The target is dCTP deaminase.

Target sequence: MGLKADCWIRQKAVEDGMIEPFCEDQIGKGVVSYGLSSYGYDIRVSDEFKIFTNVNAEVVDPKHFDERNVVDFKGDVCIVPPNSFALARTVEYFRIPRNVLAICVGKSTYARCGIIVNVTPFEPEFEGHITIEISNTTPLPAKIYANEGIAQVLFFEGDEDCEVSYKDKRGKYQHQRGITLPKIL

Starting minibinder sequence: SPDDLVTDDELRAMARSAIANGMIVADRLFAEQILEYYGDRPLNEGQRRYLMHIVRRFERRMAQ

A model of the two together, with the target as the first chain:
């Protein structure tokens, strides 16, 4: 119970496909590091991005999201404009066990540059690629390196079984393969 | 809008000209990534809007 270590993460990834692809080693030479760590897993950002520019917009409304100002980009390095936001997805596909909740913390490499990486919690029995939220809080353009580390996932096993999982409630993003824009409907 | 009449090829040419003539770094890096990735492929609405926006920002700056 509680925070799970490398042996548990490895076992779940290899035996149950919790993390696919799974990188057992910590890879860090020449890249923002990724792979298995002592008490977590460093996930990678894919090469697909949706950059939010908000040109000619007066307000951002999560209930009435306007897709017209979203710039799709695919490449090895994504330039996120100053004071701008992008969505991306993990390289890894996740299959979260029923009694597990996972949380992410953005890697310090980006955080120390003023680039804030957020990921909402991975709920029990969620399956899919994870949406990554990237904010460039600086007045300068920011580089995001595709297929390299972006955030660290921490896995927590609950003391009691949940009554309703993400799968049970048929969550909006279940089996997500790409980058999904905000859903309210 | 007059900007709606600009074709993708014209917009790419305007962007390349702005890049060559001193577009600010943030806008230049963004424009270069779109031009490199998309080549001659159709631009989606968001790409067109933002690329046009940064081209017009350049033009306003040069008119000062």
């Amino acid at each position: 119970m509680g925070l799970k270590a490398d042996c548990w993460i490895r076992q779940k990834a290899v035996e149950d496909g919790m993390i696919e692809p799974f990188c057992e080693d910590q890879i860090g030479k020449g890249v923002v590091s990724y792979g298995l760590s002592s008490y977590g897993y460093d996930i990678r950002v894919s090469d697909e991005f949706k950059i939010f520019t908000n040109v000619n917009a007066e307000v951002v409304d999560p209930k009435h999201f306007d897709e017209r100002n979203v710039v799709d980009f695919k490449g090895d390095v994504c330039i996120v404009p100053p004071n701008s936001f992008a969505l991306a997805r993990t390289v890894e596909y996740f299959r979260i066990p029923r009694n597990v909740l996972a949380i992410c913390v953005g890697k310090s490499t980006y955080a120390r540059c003023g680039i804030i990486v957020n990921v909402t919690p991975f709920e029990p029995e969620f399956e899919g690629h994870i949406t990554i939220e990237i904010s460039n809080t600086t007045p300068l353009p920011a580089k995001i390196y595709a297929n390299e580390g972006i955030a660290q996932v921490l896995f927590f096993e609950g003391d009691e079984d949940c009554e309703v999982s993400y799968k049970d409630k048929r969550g909006k993003y279940q089996h997500q393969r790409g980058i999904t824009l905000p859903k309210i409907l | 809008s007059p900007d709606d009449l600009v074709t993708d090829d014209e917009l790419r040419a305007m962007a390349r000209s702005a890049i060559a003539n001193g577009m600010i770094v943030a806008d230049r890096l963004f424009a270069e990534q779109i031009l490199e990735y998309y080549g001659d492929r159709p631009l989606n609405e968001g790409q067109r809007r933002y690329l046009m926006h940064i081209v017009r920002r350049f033009e306003r700056r040069m008119a000062q």

All structures and binding effects described here were predicted by computation, not measured.

## Trial 1: Met52Ile

Met52, in the binder's third helix, had no lasting contact with the target. When Met52Ile was modeled, it appeared to leave binding essentially unaffected. Isoleucine also stayed out of the interface, and the starting design remained the incumbent.

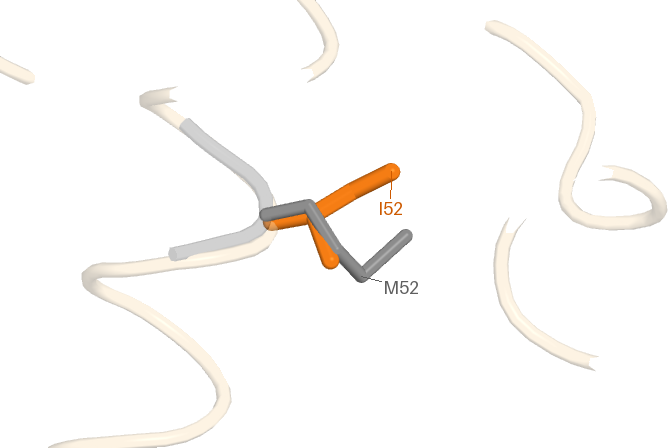
Met52Ile, with the old side chain gray and the new one orange; target residues, blue in close-ups, are too distant to appear here. Dashes in these pictures mark polar contacts in a single prediction; some don't hold up in repeat predictions, and the text doesn't count them.

## Trial 2: Asn44Gln

Asn44, in a binder loop, hydrogen-bonded to target Asp72. Asn44Gln was predicted to tighten binding and was carried forward. Gln44 hydrogen-bonded to the target backbone at Val70 and Asp72 and lay against Val71 and Asp72, although binder Tyr37 lost contact with target Lys74. The extra methylene group probably let the amide reach the strand's backbone.

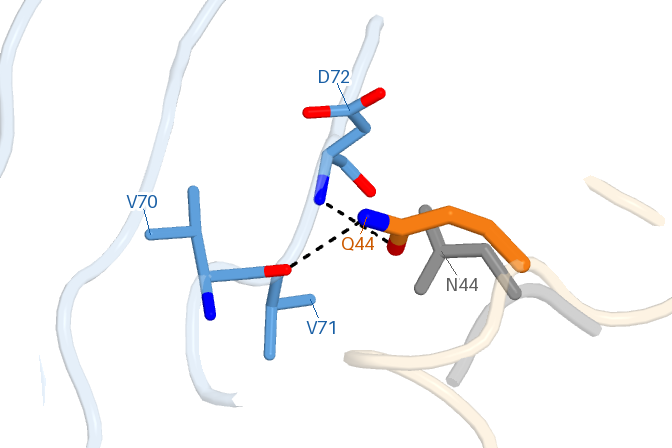
Asn44Gln beside target Val70, Val71 and Asp72.

## Trial 3: Leu29Phe + Gln47Ile + Arg49Leu

Leu29, in the binder's second helix, touched target Ile79 and Pro141. In the third helix, Gln47 touched target Val71 and hydrogen-bonded to the Asp72 backbone, while Arg49 lay against target Arg68 and hydrogen-bonded to Asn69.

The computed effect on binding was detrimental, and the incumbent stayed. Phe29 kept the same partners, Ile47 retained only target Val71, and Leu49 moved to target Asn56. Lost hydrogen bonds may have contributed, but no single change could be blamed.

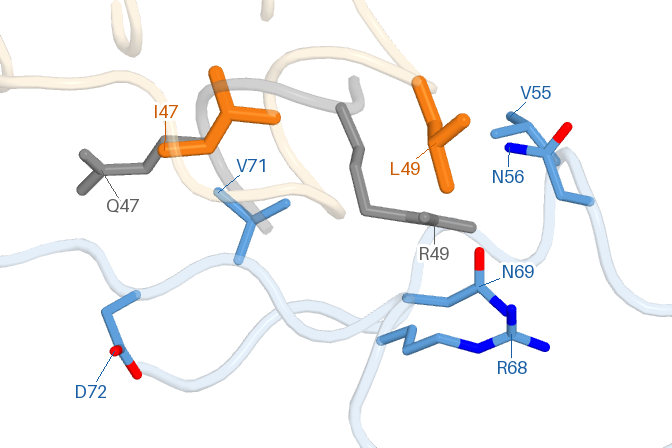
Arg49Leu and Gln47Ile with target Asn56, Arg68, Asn69, Val71 and Asp72.

## Trial 4: Arg12Lys + Glu45Val + Gln47Leu

Arg12, in the binder's first helix, lay outside the interface. Glu45 rested against target Arg68, and Gln47 met target Val71 and the Asp72 backbone.

The prediction classified this mutant as affinity-enhancing, and it became the incumbent. Lys12 made no steady contact, Val45 only grazed target Arg68, and Leu47 touched target Val71 without the backbone hydrogen bond. Binder Gly46 and Arg49 gained hydrogen bonds to target Asn56 and Val55, respectively. Leucine plausibly suited the nonpolar Val71, though its contribution was not isolated.

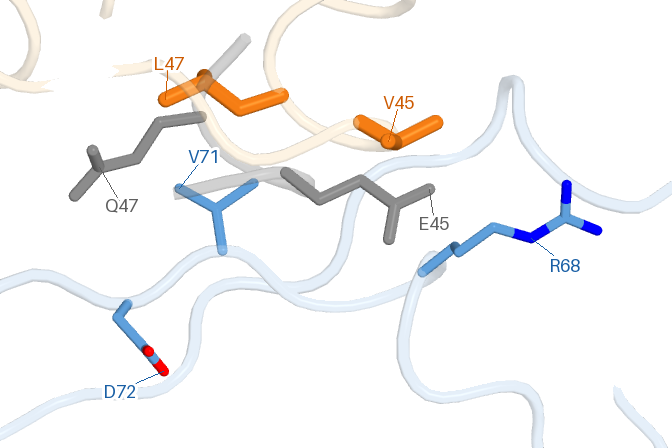
Gln47Leu and Glu45Val with target Arg68, Val71 and Asp72.

## Trial 5: Phe30Thr + Gln33Gly + His53Leu

Binder Phe30 sat against target Ile51 and Pro81, and His53 against target Val55. Gln33 contacted target Phe73 and Ile79 and hydrogen-bonded to the latter's backbone.

Modeled together, the changes appeared to impair binding severely and were discarded. No reliable bound arrangement emerged, so new contacts could not be read. Losing the phenyl ring and placing flexible glycine in a helix were both plausible causes.

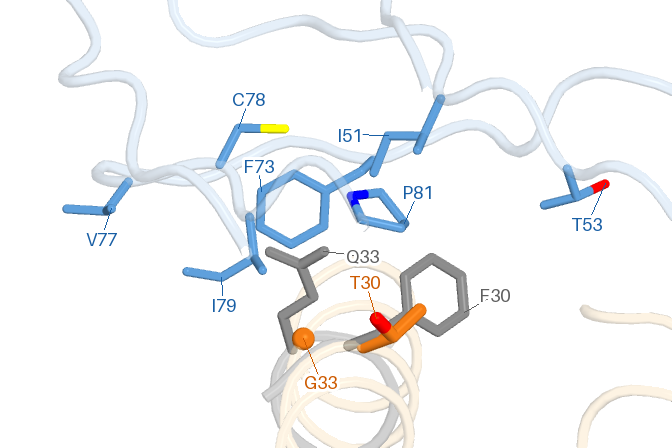
Phe30Thr and Gln33Gly laid onto the incumbent's pose, near target Ile51, Phe73, Ile79 and Pro81.

## Trial 6: Ala26Leu + Phe30Tyr + Arg49Asp

Binder Ala26 touched target Pro82 and Pro141, and Phe30 touched target Ile51 and Pro81. Arg49 hydrogen-bonded to target Val55 and Asn56.

The combination was expected to bind far less tightly and was rejected. The binder shifted: Leu26 touched only target Pro82, Tyr30 lay along target Ile79 to Pro81 with a hydrogen bond to the Ile79 backbone, and Asp49 had no steady partner. Added bulk at positions 26 and 30 may have displaced the helix.

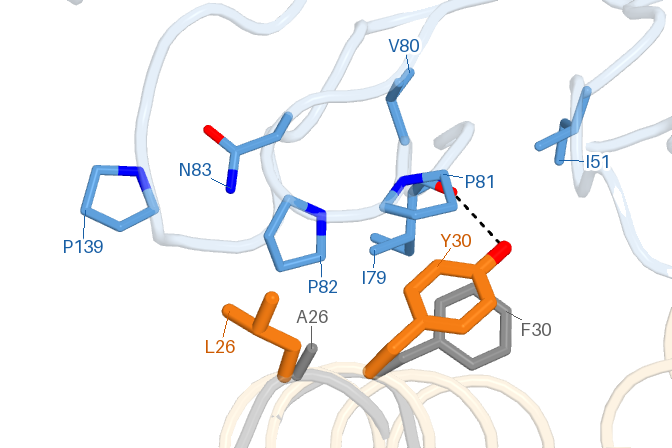
Phe30Tyr and Ala26Leu near target Ile51, Ile79, Pro81 and Pro82, with the old binder laid onto the new pose.

## Trial 7: Ser17Asp

Ser17, in the binder's first helix, had no regular target partner. The predicted effect of Ser17Asp was roughly neutral, leaving the incumbent in place. Aspartate likewise found no partner, which probably explained why the added charge mattered little.

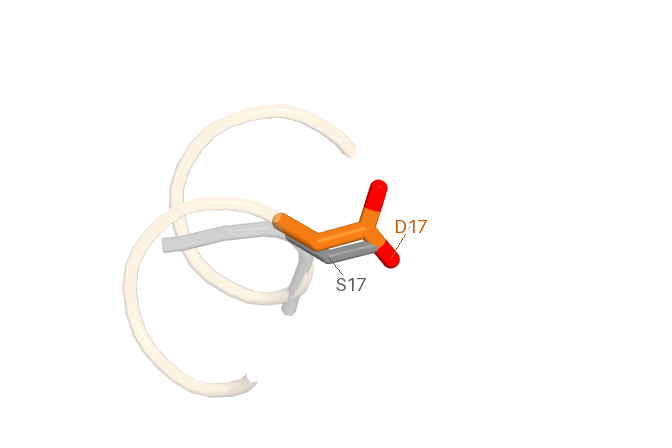
Ser17Asp, with no target residue near enough to draw.

## Trial 8: Leu29Ile + Phe30Val + Gly46Glu

Binder Leu29 and Phe30 together covered target Ile51, Ile79, Pro81 and Pro141, while the Gly46 backbone hydrogen-bonded to target Asn56.

The mutant was computed to be strongly affinity-reducing and was dropped. It could not be placed on the target with confidence. The β-branched replacements may have fitted the nonpolar patch poorly, or glutamate may have crowded a close backbone approach.

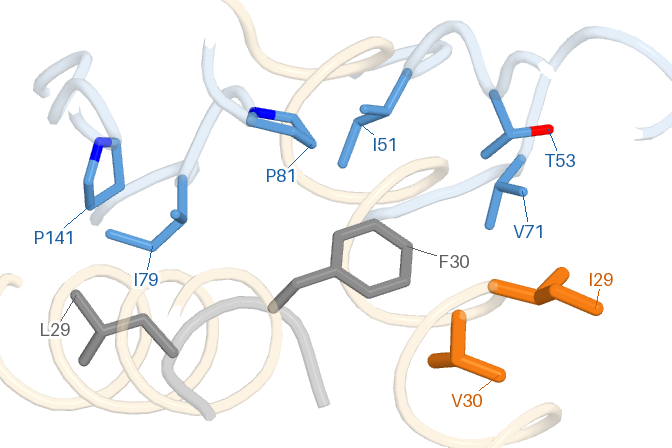
Phe30Val and Leu29Ile laid onto the incumbent's pose, with target Ile51, Ile79, Pro81 and Pro141.

## Trial 9: Ile34Val

Ile34, in the binder's second helix, only brushed target Val71 and Asp72. In the model, Ile34Val appeared to leave binding about the same, and it was not adopted. Valine still grazed target Val71, suggesting that the deleted methyl group had contributed little.

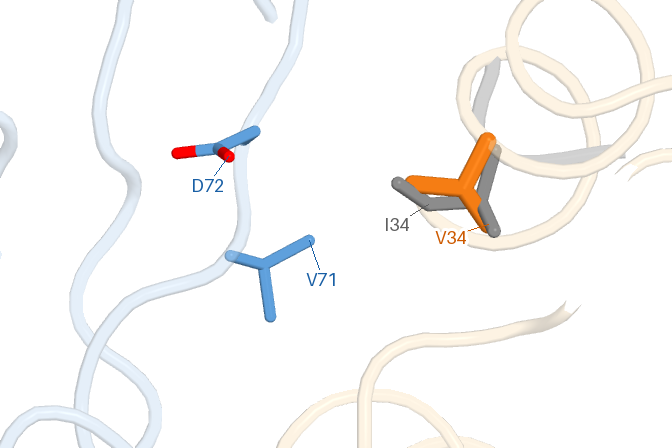
Ile34Val near target Val71 and Asp72.

## Trial 10: Phe30Asp

The ring of binder Phe30 rested on target Ile51 and Pro81. Phe30Asp was predicted to loosen binding greatly, so phenylalanine stayed. No dependable complex was obtained. This lone substitution showed the position's sensitivity, probably because it both removed a broad nonpolar surface and brought a charge to a hydrophobic patch.

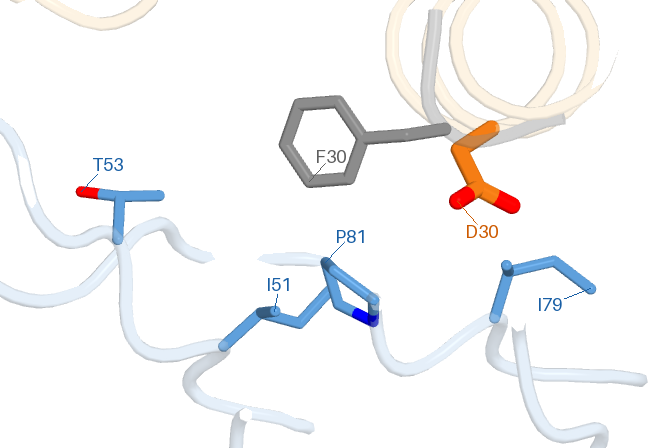
Phe30Asp laid onto the incumbent's pose, among target Ile51, Thr53, Ile79 and Pro81.

## Trial 11: Ala26Ile + Tyr38Glu + Leu47Met

Binder Ala26 met target Pro82 and Pro141, Tyr38 hydrogen-bonded to the target's Asp72 backbone, and Leu47 touched target Val71.

The modeled effect was highly detrimental, and the incumbent stood. Ile26 kept only target Pro82, Glu38 lost steady contact, and Met47 still reached target Val71. As in trial 6, a larger residue 26 coincided with binder Leu29 leaving target Ile79. That hinted at crowding, although the lost tyrosine hydrogen bond could also have mattered.

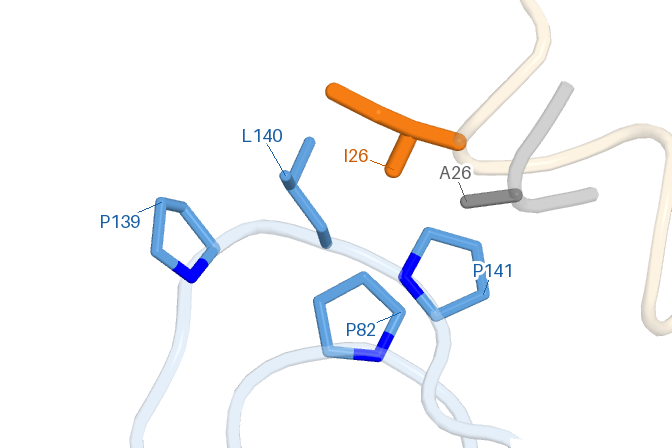
Ala26Ile with target Pro82, Pro139, Leu140 and Pro141.

## Trial 12: Ile34Met

Binder Ile34 still made only glancing contact with target Val71 and Asp72. Ile34Met was classified in the prediction as affinity-enhancing and joined the incumbent.

Methionine settled against target Phe73, its longer, unbranched chain apparently reaching a ring that isoleucine and valine had not. Nearby, binder Gln44 added a hydrogen bond to target Asp72, Val45 closed onto target Arg68, and Gly46 bonded backbone to backbone with that arginine. Hydrogen bonds to target Val55 and Asn56 disappeared, suggesting that they were dispensable.

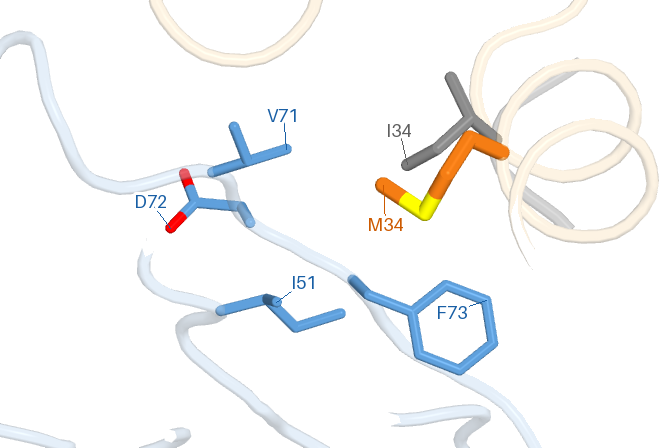
Ile34Met with target Ile51, Val71, Asp72 and Phe73.

## Trial 13: Leu47Lys

Binder Leu47 lay against target Val71. Modeling Leu47Lys indicated severely impaired binding, and leucine was retained. The variant had no well-defined position on the target. The likely difficulty was the cost of stripping water from a charged amine beside a nonpolar valine.

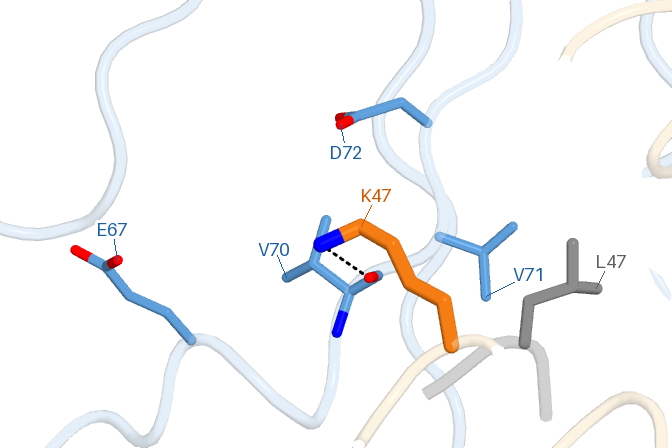
Leu47Lys near target Glu67, Val70, Val71 and Asp72.

## Trial 14: Ala26Leu + Leu29Phe + Gln33Phe

Binder Ala26 touched target Pro82, and Leu29 touched target Ile79 and Pro141. Gln33 met target Phe73 and Ile79, hydrogen-bonding to the latter's backbone.

The variant was expected to bind much less tightly and was set aside. No trustworthy arrangement was found. Three larger side chains may have overfilled this helix face, and phenylalanine could not supply glutamine's hydrogen bond.

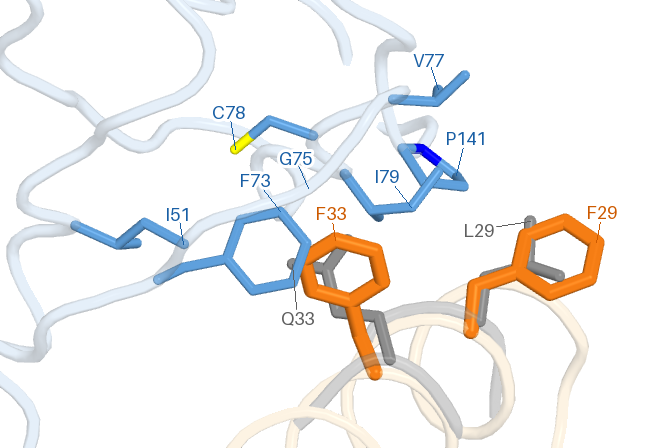
Gln33Phe and Leu29Phe laid onto the incumbent's pose, with target Phe73, Ile79 and Pro141.

## Trial 15: Arg49Tyr

Binder Arg49 touched target Asn56 and lay near the like charge of target Arg68. The computed effect of Arg49Tyr was about neutral, so arginine remained. Tyrosine preserved the Asn56 contact, and removing the possible repulsion brought no evident net gain.

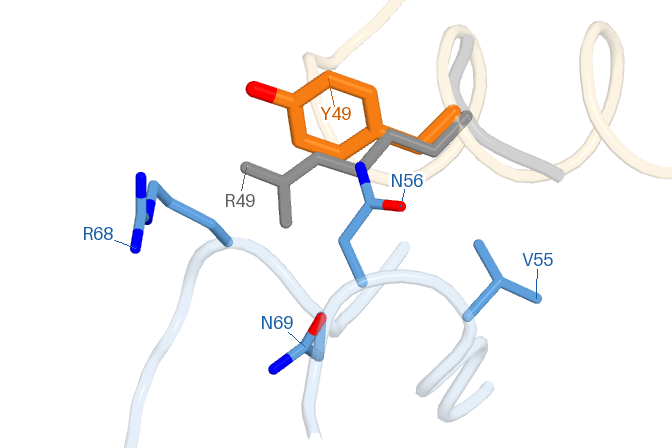
Arg49Tyr with target Val55, Asn56, Arg68 and Asn69.

## Trial 16: Tyr37Gln

Tyr37, in the binder's second helix, lay against target Phe73 and Lys74. Tyr37Gln was predicted to be affinity-reducing and was not kept. Glutamine retained both partners and added a hydrogen bond to the Lys74 backbone, which apparently could not compensate for the lost aromatic surface.

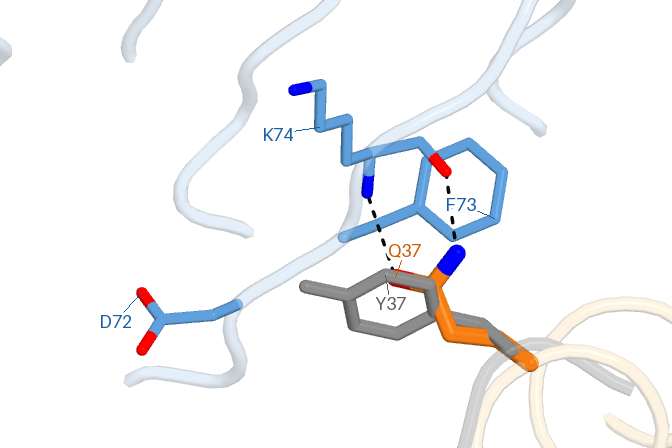
Tyr37Gln beside target Asp72, Phe73 and Lys74.

## The final design and the target's preferences

The best design was that of trial 12, carrying Arg12Lys + Ile34Met + Asn44Gln + Glu45Val + Gln47Leu. It was predicted to bind far better than the start, with a confidently modeled interface.

Final sequence: SPDDLVTDDELKAMARSAIANGMIVADRLFAEQMLEYYGDRPLQVGLRRYLMHIVRRFERRMAQ

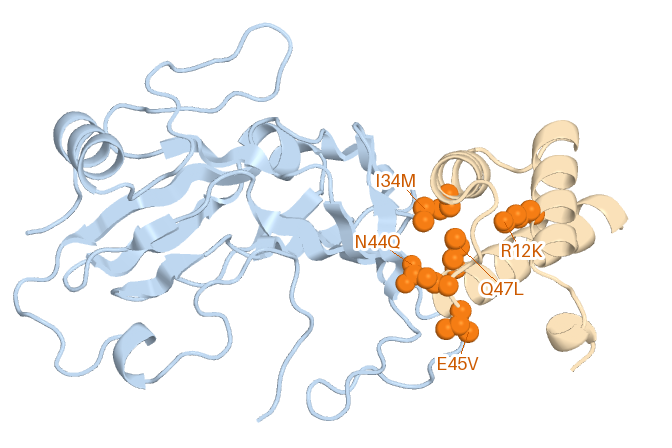
The final complex, with the target pale blue, the binder pale orange and side chains that differ from the start as orange spheres.

The predictions favored a binder that covered the target's nonpolar surface: Phe30 on target Ile51 and Pro81, a long, flexible Met34 and an aromatic Tyr37 on target Phe73, and an uncharged residue such as Leu47 on target Val71. They also favored an amide at position 44 long enough to hydrogen-bond to the target strand around Asp72.

Less certain, because they were changed only in combinations, were the preferences for small Ala26 and Gly46, aliphatic Leu29, and Gln33 and Tyr38 as partners for the target backbone. Binder Tyr50 and His53 covered target Val55 but were never tested individually, while positions 17, 49 and 52 tolerated the single changes tried.

The predictions argued against aspartate at binder position 30, lysine at 47, trading the ring at 37 for a hydrogen bond and, more tentatively, adding bulk at 26 and 29.